The starting design is a 115-residue nanobody, modelled against a mostly helical surface of an HPt domain-containing protein from Puccinia graminis f. sp. tritici.

Target: MSSGIINSLIIAEIAQHGYDHLESVIRSYLSRSIPTIRELERLVETSEYERLAEEANFLKRIAASMGVTRVHVLSTSIAIQSKSNPLRHEHLQLVQQIRLLQRQNSRAEEELLHILSSRRRR

Starting nanobody: QVQLVESGGGLVQAGGSLRLSCAASGFTFRIDFMYWYRQAPGKEREWVAAIMVDSGVAHYADSVKGRFTISRDNAKNTVYLQMNSLKPEDTAVYYCYVDVGGDYWGQGTQVTVSA

Folding the sequences together gives this model.
Amino acid sequence: MSSGIINSLIIAEIAQHGYDHLESVIRSYLSRSIPTIRELERLVETSEYERLAEEANFLKRIAASMGVTRVHVLSTSIAIQSKSNPLRHEHLQLVQQIRLLQRQNSRAEEELLHILSSRRRR
Amino acid sequence: QVQLVESGGGLVQAGGSLRLSCAASGFTFRIDFMYWYRQAPGKEREWVAAIMVDSGVAHYADSVKGRFTISRDNAKNTVYLQMNSLKPEDTAVYYCYVDVGGDYWGQGTQVTVSA
């Protein structure tokens, strides 16, 4: 039942401002996080590490504010490693971490959408 | 088959310390991150700490920062959680977790902190 992907205390705090606000924040997160992860995938392929760090830092901030804990942890690590002028083996670690990031954000999307459907007034 | 086994839980008075271990086995690949979670009775599972296994870079939830330390011993495929200055609100079952293309949880170890 509890997957640990979403910090429920943060969700509850956002929801105190009403369902429309919660929906707006969740959909804003999804509309930004999904394209950002796709951009991280492109940037690692082209070894554009400065931009990779910038995009990872953006994802880090929005994941923290939405309470998407594993995306927050992974994006923080990607940002740090990208700034350290990666060698070949660190590049492969970045590729793997971005794959895990995509997987965890997909799981977060499912949970966030479930939260909206479960709280919707009928 | 991937297995995670937590140990080191117990009963301790407030202000005390405990050291948890998470031993990982059944892997043929490197684990990138290991996470500690906890779940208090009637509460949802809450993230506590994470470590990037290769680099040792650690991350902590705000509620435990400065009191808990996550570390690793890669030769033993084991991650540790040193818990100092324990408070009654730290009482929970502590779990380790990995994502290696699938979600794997340990069975958990009980930590009880009495006033």
């Amino acid at each position: 039942m509890s997957s640990g992907i979403i910090n429920s205390l943060i969700i509850a705090e956002i929801a105190q401002h009403g369902y429309d606000h919660l929906e707006s924040v969740i959909r804003s997160y999804l509309s930004r996080s999904i394209p950002t992860i796709r951009e991280l995938e492109r940037l690692v392929e082209t070894s554009e590490y400065e931009r990779l760090a910038e995009e990872a830092n953006f994802l880090k901030r929005i994941a923290a504010s939405m309470g998407v804990t594993r995306v927050h942890v992974l994006s923080t690590s990607i940002a740090i490693q990208s700034k350290s002028n990666p060698l070949r083996h660190e590049h492969l670690q970045l590729v793997q971490q971005i794959r895990l990031l995509q997987r965890q954000n997909s799981r977060a999307e499912e949970e966030l959408l479930h939260i909206l459907s479960s709280r919707r007034r009928r | 088959q991937v297995q995670l086994v937590e140990s080191g839980g117990g009963l301790v008075q407030a202000g005390g310390s405990l050291r948890l271990s998470c031993a990982a086995s059944g892997f043929t690949f490197r684990i990138d991150f290991m996470y500690w979670y906890r779940q208090a009775p009637g509460k949802e599972r809450e993230w506590v700490a994470a470590i990037m296994v290769d680099s040792g870079v650690a991350h902590y939830a705000d509620s435990v920062k400065g009191r808990f330390t996550i570390s690793r011993d890669n030769a033993k495929n084991t991650v540790y959680l040193q818990m100092n200055s324990l408070k009654p609100e730290d009482t929970a079952v502590y779990y380790c977790y990995v994502d290696v293309g699938g979600d794997y949880w340990g069975q958990g170890t009980q930590v009880t902190v009495s006033a």

Residues are numbered sequentially along each chain, not by an antibody scheme. The binder's CDR1 and CDR2 loops lie over target Val73 and its surroundings, CDR3 faces target Arg70, Arg103 and Arg107, and the framework reaches the target's N-terminus.

Every structure here, and every gain, loss or tie, is computed rather than measured. Each mutant is compared with the parent sequence, the best design so far, and its mutations are kept only if it does better.

## Position 52

Binder Met52, which rests against target Gln81, changes to Gln. Would this mutant outcompete the parent sequence for the target?

No, it is predicted to lose by a wide margin. It has no reliable modelled placement, so we can only infer that a polar amide replaces methionine's nonpolar packing poorly.

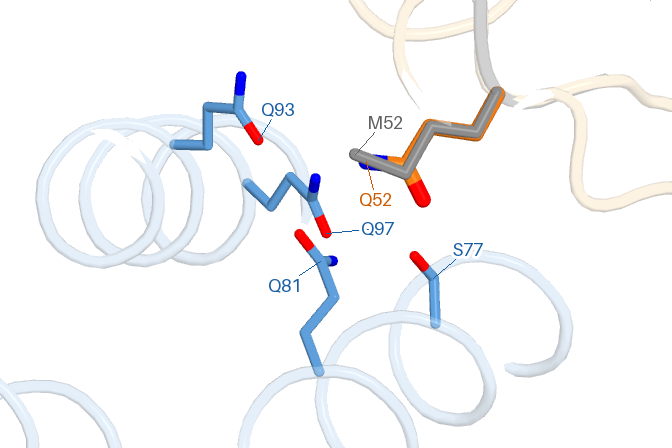
Met52 to Gln is overlaid on the parent's pose, with the old side chain gray, the new one orange, and target Ser77, Gln81, Gln93 and Gln97 blue. The close-ups each come from a single predicted structure, whose polar contacts are dashed; the text follows the consensus of the predictions, so the two can differ.

## Positions 99 and 102

Binder Asp99 forms a salt bridge with target Arg103 and a hydrogen bond with target Gln104, while binder Gly102 grazes that arginine. Is Asp99 to Gln with Gly102 to Asp a gain-of-affinity pair?

No, predicted affinity falls sharply, and the binding mode becomes uncertain. An acid elsewhere in the loop may be no substitute for Asp99, though either mutation could be responsible.

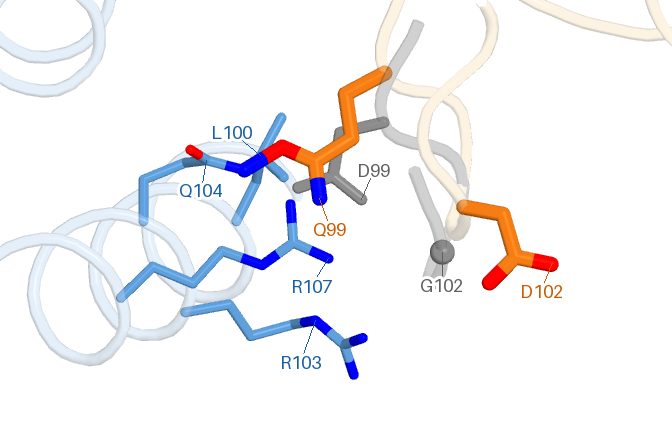
Asp99 to Gln and Gly102 to Asp appear with target Leu100, Arg103, Gln104 and Arg107.

## Positions 54 and 101

Binder Asp54 hydrogen-bonds to target Gln93, and binder Gly101 brushes target Leu100 and Arg103. Does Asp54 to Gly with Gly101 to Gln weaken or strengthen the grip?

It greatly weakens the predicted grip, leaving no convincing arrangement of the complex. The cause could be the missing hydrogen bond, lost glycine flexibility in CDR3, or both.

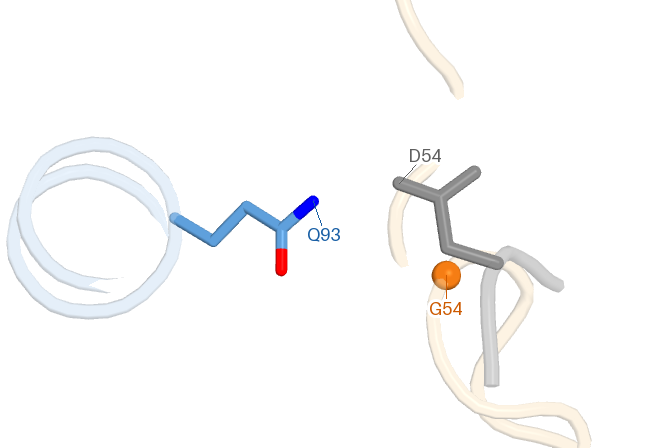
Asp54 to Gly is overlaid on the parent's pose beside target Gln93.

## Positions 30 and 99

Binder Arg30 just reaches target Gln93, while binder Asp99 engages target Arg103 and Gln104. Does Arg30 to Tyr with Asp99 to Trp compromise binding?

Yes, predicted binding suffers severely, and the new contacts cannot be trusted. Bulky, neutral tryptophan cannot form a salt bridge, a plausible cause that is not separated from the tyrosine's effect.

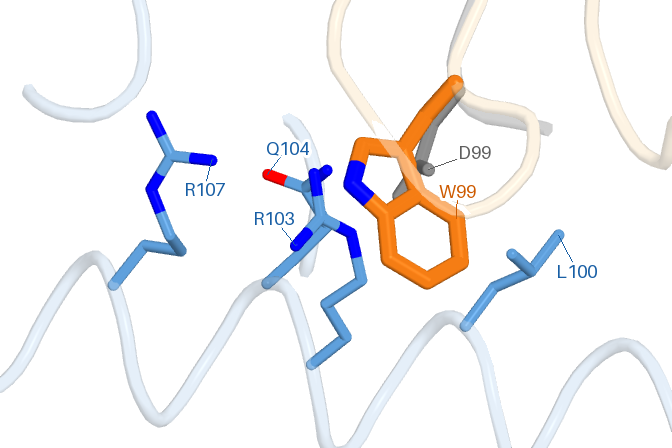
Asp99 to Trp is overlaid on the parent's pose near target Leu100, Arg103, Gln104 and Arg107.

## Positions 102 and 103

Binder Gly102 skims target Arg103, and binder Asp103 forms salt bridges with target Arg103 and Arg107. Is the mutant with Gly102 to Glu and Asp103 to Gln predicted to bind better?

No, it is predicted to be far worse, with no settled position on the target. Shifting the negative charge by one residue may spoil its pairing with the arginines.

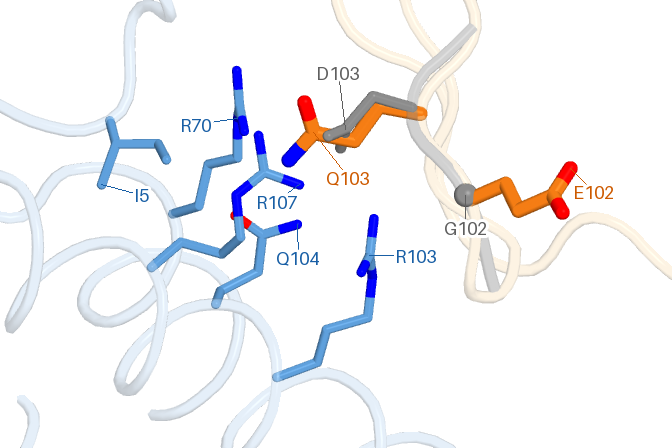
Gly102 to Glu and Asp103 to Gln are overlaid on the parent's pose near target Arg70, Arg103 and Arg107.

## Positions 30 and 103

Binder Arg30 lightly touches target Gln93, and binder Asp103 pairs with target Arg103 and Arg107. Would a mutant with Arg30 to Val and Asp103 to Ser outcompete the parent sequence?

No, it is expected to lose heavily. Its placement is unclear, but serine is short and uncharged, so lost salt bridges are a reasonable suspect.

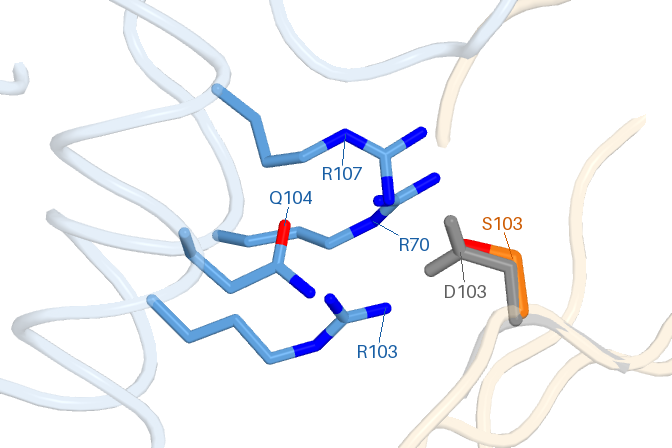
Asp103 to Ser is overlaid on the parent's pose near target Arg70, Arg103, Gln104 and Arg107.

## Position 102

Binder Gly102 makes only glancing contact with target Arg103. Is Gly102 to Ala a gain-of-affinity substitution?

Yes, predicted affinity improves, and Ala102 joins the parent sequence. Alanine touches that arginine just as lightly, so the contacts do not explain the gain. It may help by making the loop less flexible.

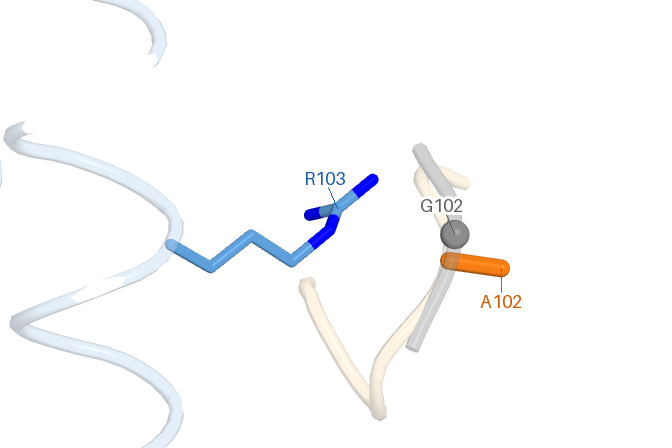
Gly102 to Ala appears beside target Arg103.

## Positions 29 and 103

Binder Phe29 has no lasting target contact, whereas binder Asp103 bridges target Arg103 and Arg107. Does Phe29 to Ser with Asp103 to Glu loosen or tighten the hold?

The predicted hold is much looser, and no dependable complex emerges. Glutamate keeps the charge but may reach too far; alternatively, serine may unsettle CDR1.

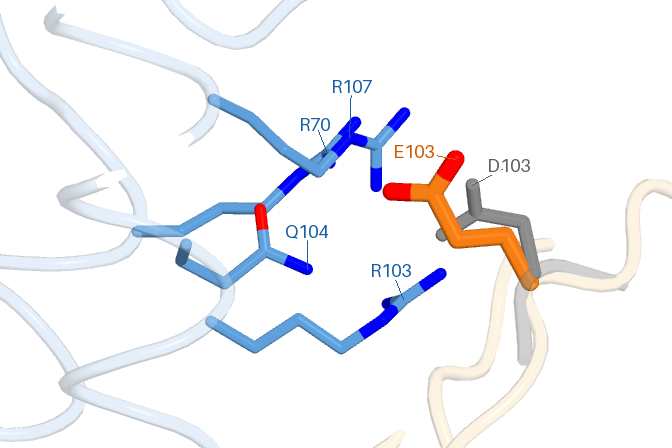
Asp103 to Glu is overlaid on the parent's pose near target Arg70, Arg103, Gln104 and Arg107.

## Position 97

Binder Tyr97 lies against target Arg70 and hydrogen-bonds to both it and target Gln104. Does Tyr97 to Gly compromise binding?

Yes, computed binding is far poorer, and the nanobody's position is in doubt. Removing the whole side chain probably leaves a gap beside the arginine and may loosen the base of CDR3.

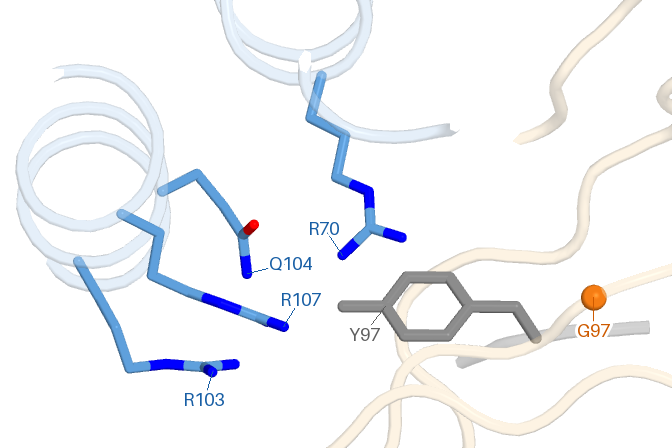
Tyr97 to Gly appears with target Arg70, Arg103, Gln104 and Arg107.

## Positions 59 and 103

Binder His59 sits against target Val73 and Thr76, and binder Asp103 pairs with target Arg103 and Arg107. Is His59 to Glu with Asp103 to Lys predicted to make a better binder?

No, the prediction is much worse and offers no credible placement. Lysine probably repels the arginines, and glutamate may be ill suited to lying against valine.

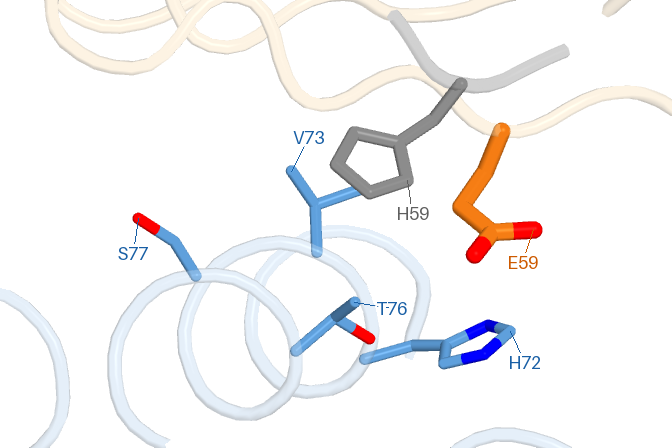
His59 to Glu appears with target His72, Val73, Thr76 and Ser77.

## Position 103

Binder Asp103, the partner of target Arg103 and Arg107, now changes alone. Would the Asp103 to Tyr mutant outcompete the parent sequence?

No, it is predicted to fall far behind. Its contacts are unresolved, but this loss belongs to one position, supporting the inference that these arginines favor a small acid.

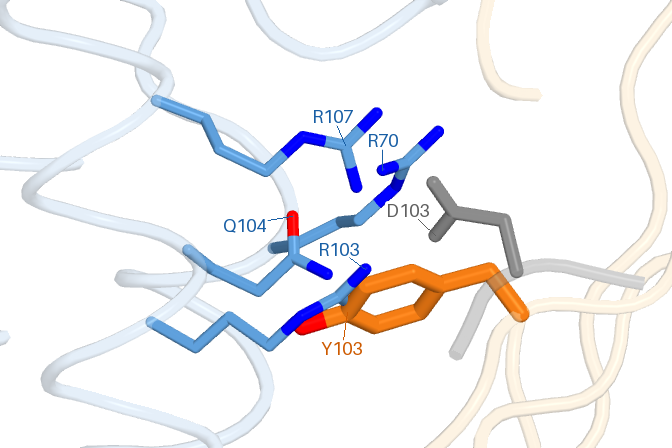
Asp103 to Tyr is overlaid on the parent's pose near target Arg70, Arg103, Gln104 and Arg107.

## Position 99

Binder Asp99 nestles against target Arg103 in a salt bridge and hydrogen-bonds to target Gln104. Does Asp99 to Glu raise affinity?

No, predicted affinity drops steeply. Glutamate keeps the bridge and hydrogen bond but loses the packing. Nearby, binder Tyr97 loses its bond to target Gln104, and binder Asp103 its bridge to target Arg103. The extra methylene seems to disturb the surrounding network, so charge alone appears insufficient.

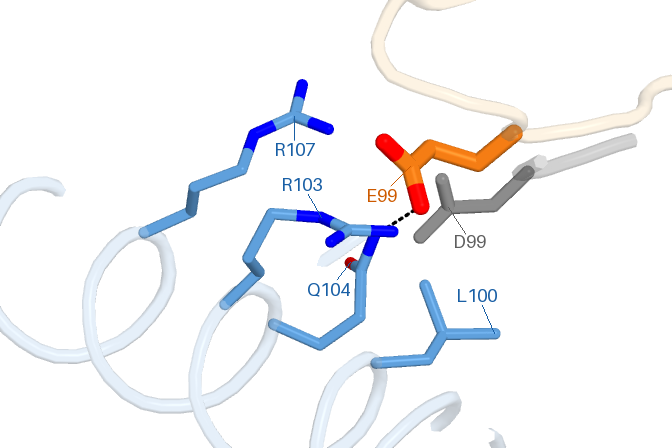
Asp99 to Glu appears with target Leu100, Arg103, Gln104 and Arg107.

## Position 102 again

Binder Ala102 only brushes target Arg103. Does Ala102 to Trp weaken or strengthen the grip?

Neither: the predicted grip is essentially unchanged, and alanine stays. Tryptophan also just grazes the arginine, suggesting that this position has room for bulk but gains nothing from it.

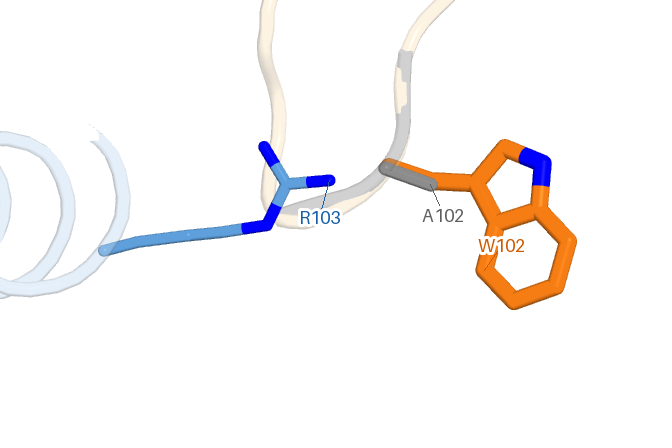
Ala102 to Trp appears beside target Arg103.

## Position 97 again

Binder Tyr97 combines packing against target Arg70 with hydrogen bonds to target Arg70 and Gln104. Does Tyr97 to Phe compromise binding?

No, it roughly matches the parent sequence in predicted binding, and tyrosine stays. Phenylalanine keeps the packing without the hydrogen bonds, implying that the ring matters more than the hydroxyl.

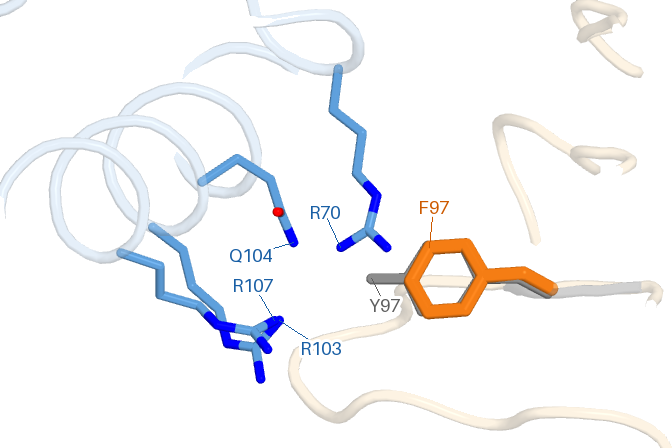
Tyr97 to Phe appears with target Arg70, Arg103, Gln104 and Arg107.

## Positions 33 and 97

Binder Phe33 covers target Val73, Leu74, Ser77 and Gln97, while binder Tyr97 engages target Arg70 and Gln104. Is Phe33 to Tyr with Tyr97 to Asn predicted to bind better?

No, it is predicted to be far worse and cannot be placed with confidence. Losing the ring at binder position 97 is a likely cause, though the added hydroxyl at 33 could also hurt.

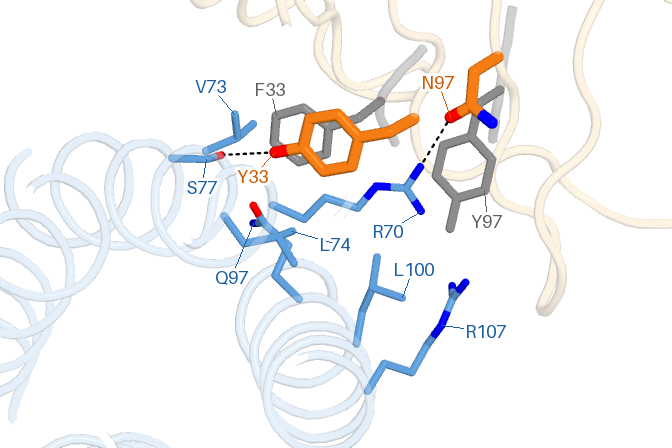
Phe33 to Tyr and Tyr97 to Asn appear with target residues including Arg70, Val73, Leu74 and Ser77.

## Positions 29 and 33

Binder Phe29 makes no persistent target contact, while binder Phe33 meets target Val73, Leu74, Ser77 and Gln97. Would a mutant with Phe29 to Gln and Phe33 to Ile outcompete the parent sequence?

Yes, it is predicted to, and both mutations are kept. Gln29 stays off the interface, Ile33 packs against only target Val73 and Leu74, and binder Met52 gains contact with target Ser77. The smaller hydrophobic side chain may allow a closer fit, but neither mutation can be credited alone.

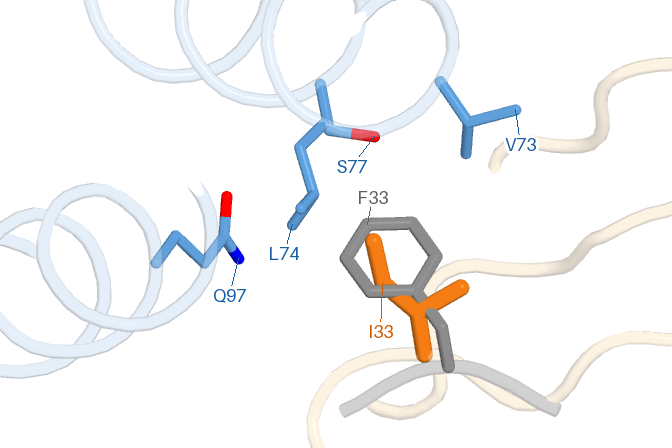
Phe33 to Ile appears with target Val73, Leu74, Ser77 and Gln97.

## Positions 30 and 97

Binder Arg30 now rests against target Gln93, and binder Tyr97 still engages target Arg70 and Gln104. Is Arg30 to Ser with Tyr97 to Ile a gain-of-affinity pair?

No, computed affinity is greatly reduced. Ser30 loses steady contact, and Ile97 scarcely reaches target Arg70. Binder Ile33 comes away from target Val73 and Leu74, and binder Tyr35 from that valine. New contacts, from binder His59 to target Ser77 and binder Asp103 to target Arg70, do not compensate. The interface seems to shift, perhaps for lack of the ring.

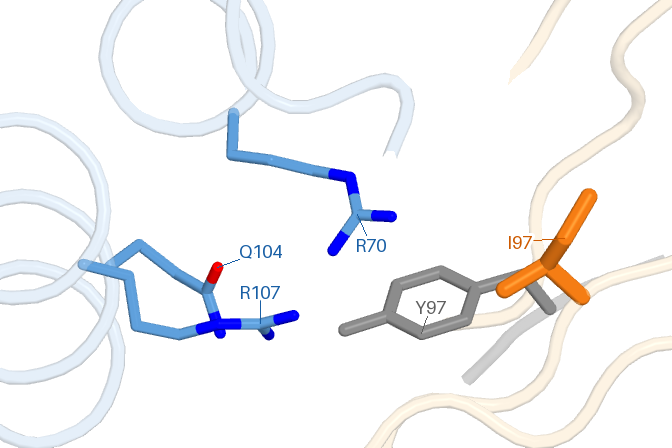
Tyr97 to Ile appears with target Arg70, Gln104 and Arg107.

## What the target favors

The best design carries Phe29 to Gln, Phe33 to Ile and Gly102 to Ala. It is predicted to bind far better than the start, with a confidently modelled interface.

Final nanobody: QVQLVESGGGLVQAGGSLRLSCAASGFTQRIDIMYWYRQAPGKEREWVAAIMVDSGVAHYADSVKGRFTISRDNAKNTVYLQMNSLKPEDTAVYYCYVDVGADYWGQGTQVTVSA

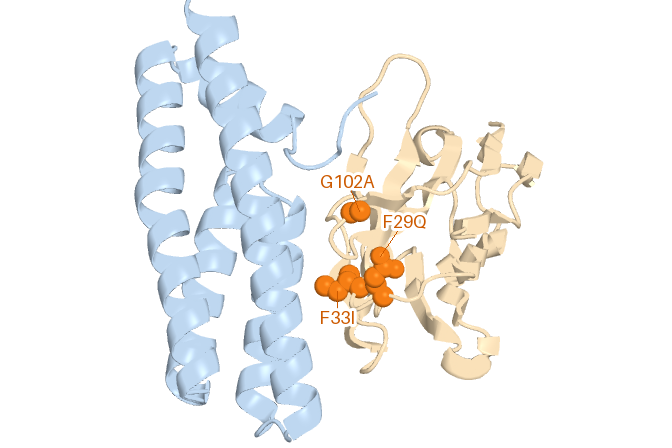
The final complex shows the target in pale blue and the binder in pale orange, with side chains that differ from the start as orange spheres.

The predictions favor short acids at binder positions 99 and 103, facing target Arg103, Gln104 and Arg107, and an aromatic ring, Tyr or Phe, at binder position 97 against target Arg70. They also favor nonpolar packing along the target helix from Val73 to Gln81, supplied by binder Met52 and Ile33, the latter tested only alongside Gln29. At binder position 102, alanine is preferred to glycine, and tryptophan adds nothing further.

Binder Tyr35, Trp47 and His59 also surround target Val73, while binder Tyr37, Glu44 and Arg45 hold the target's N-terminal region. None is mutated alone, so their value is inferred from modelled contacts.

The predictions argue against neutralizing, reversing or lengthening the CDR3 aspartates, removing the ring at binder position 97, or putting a polar amide at 52. On this surface, a side chain apparently needs suitable length and shape as well as complementary charge.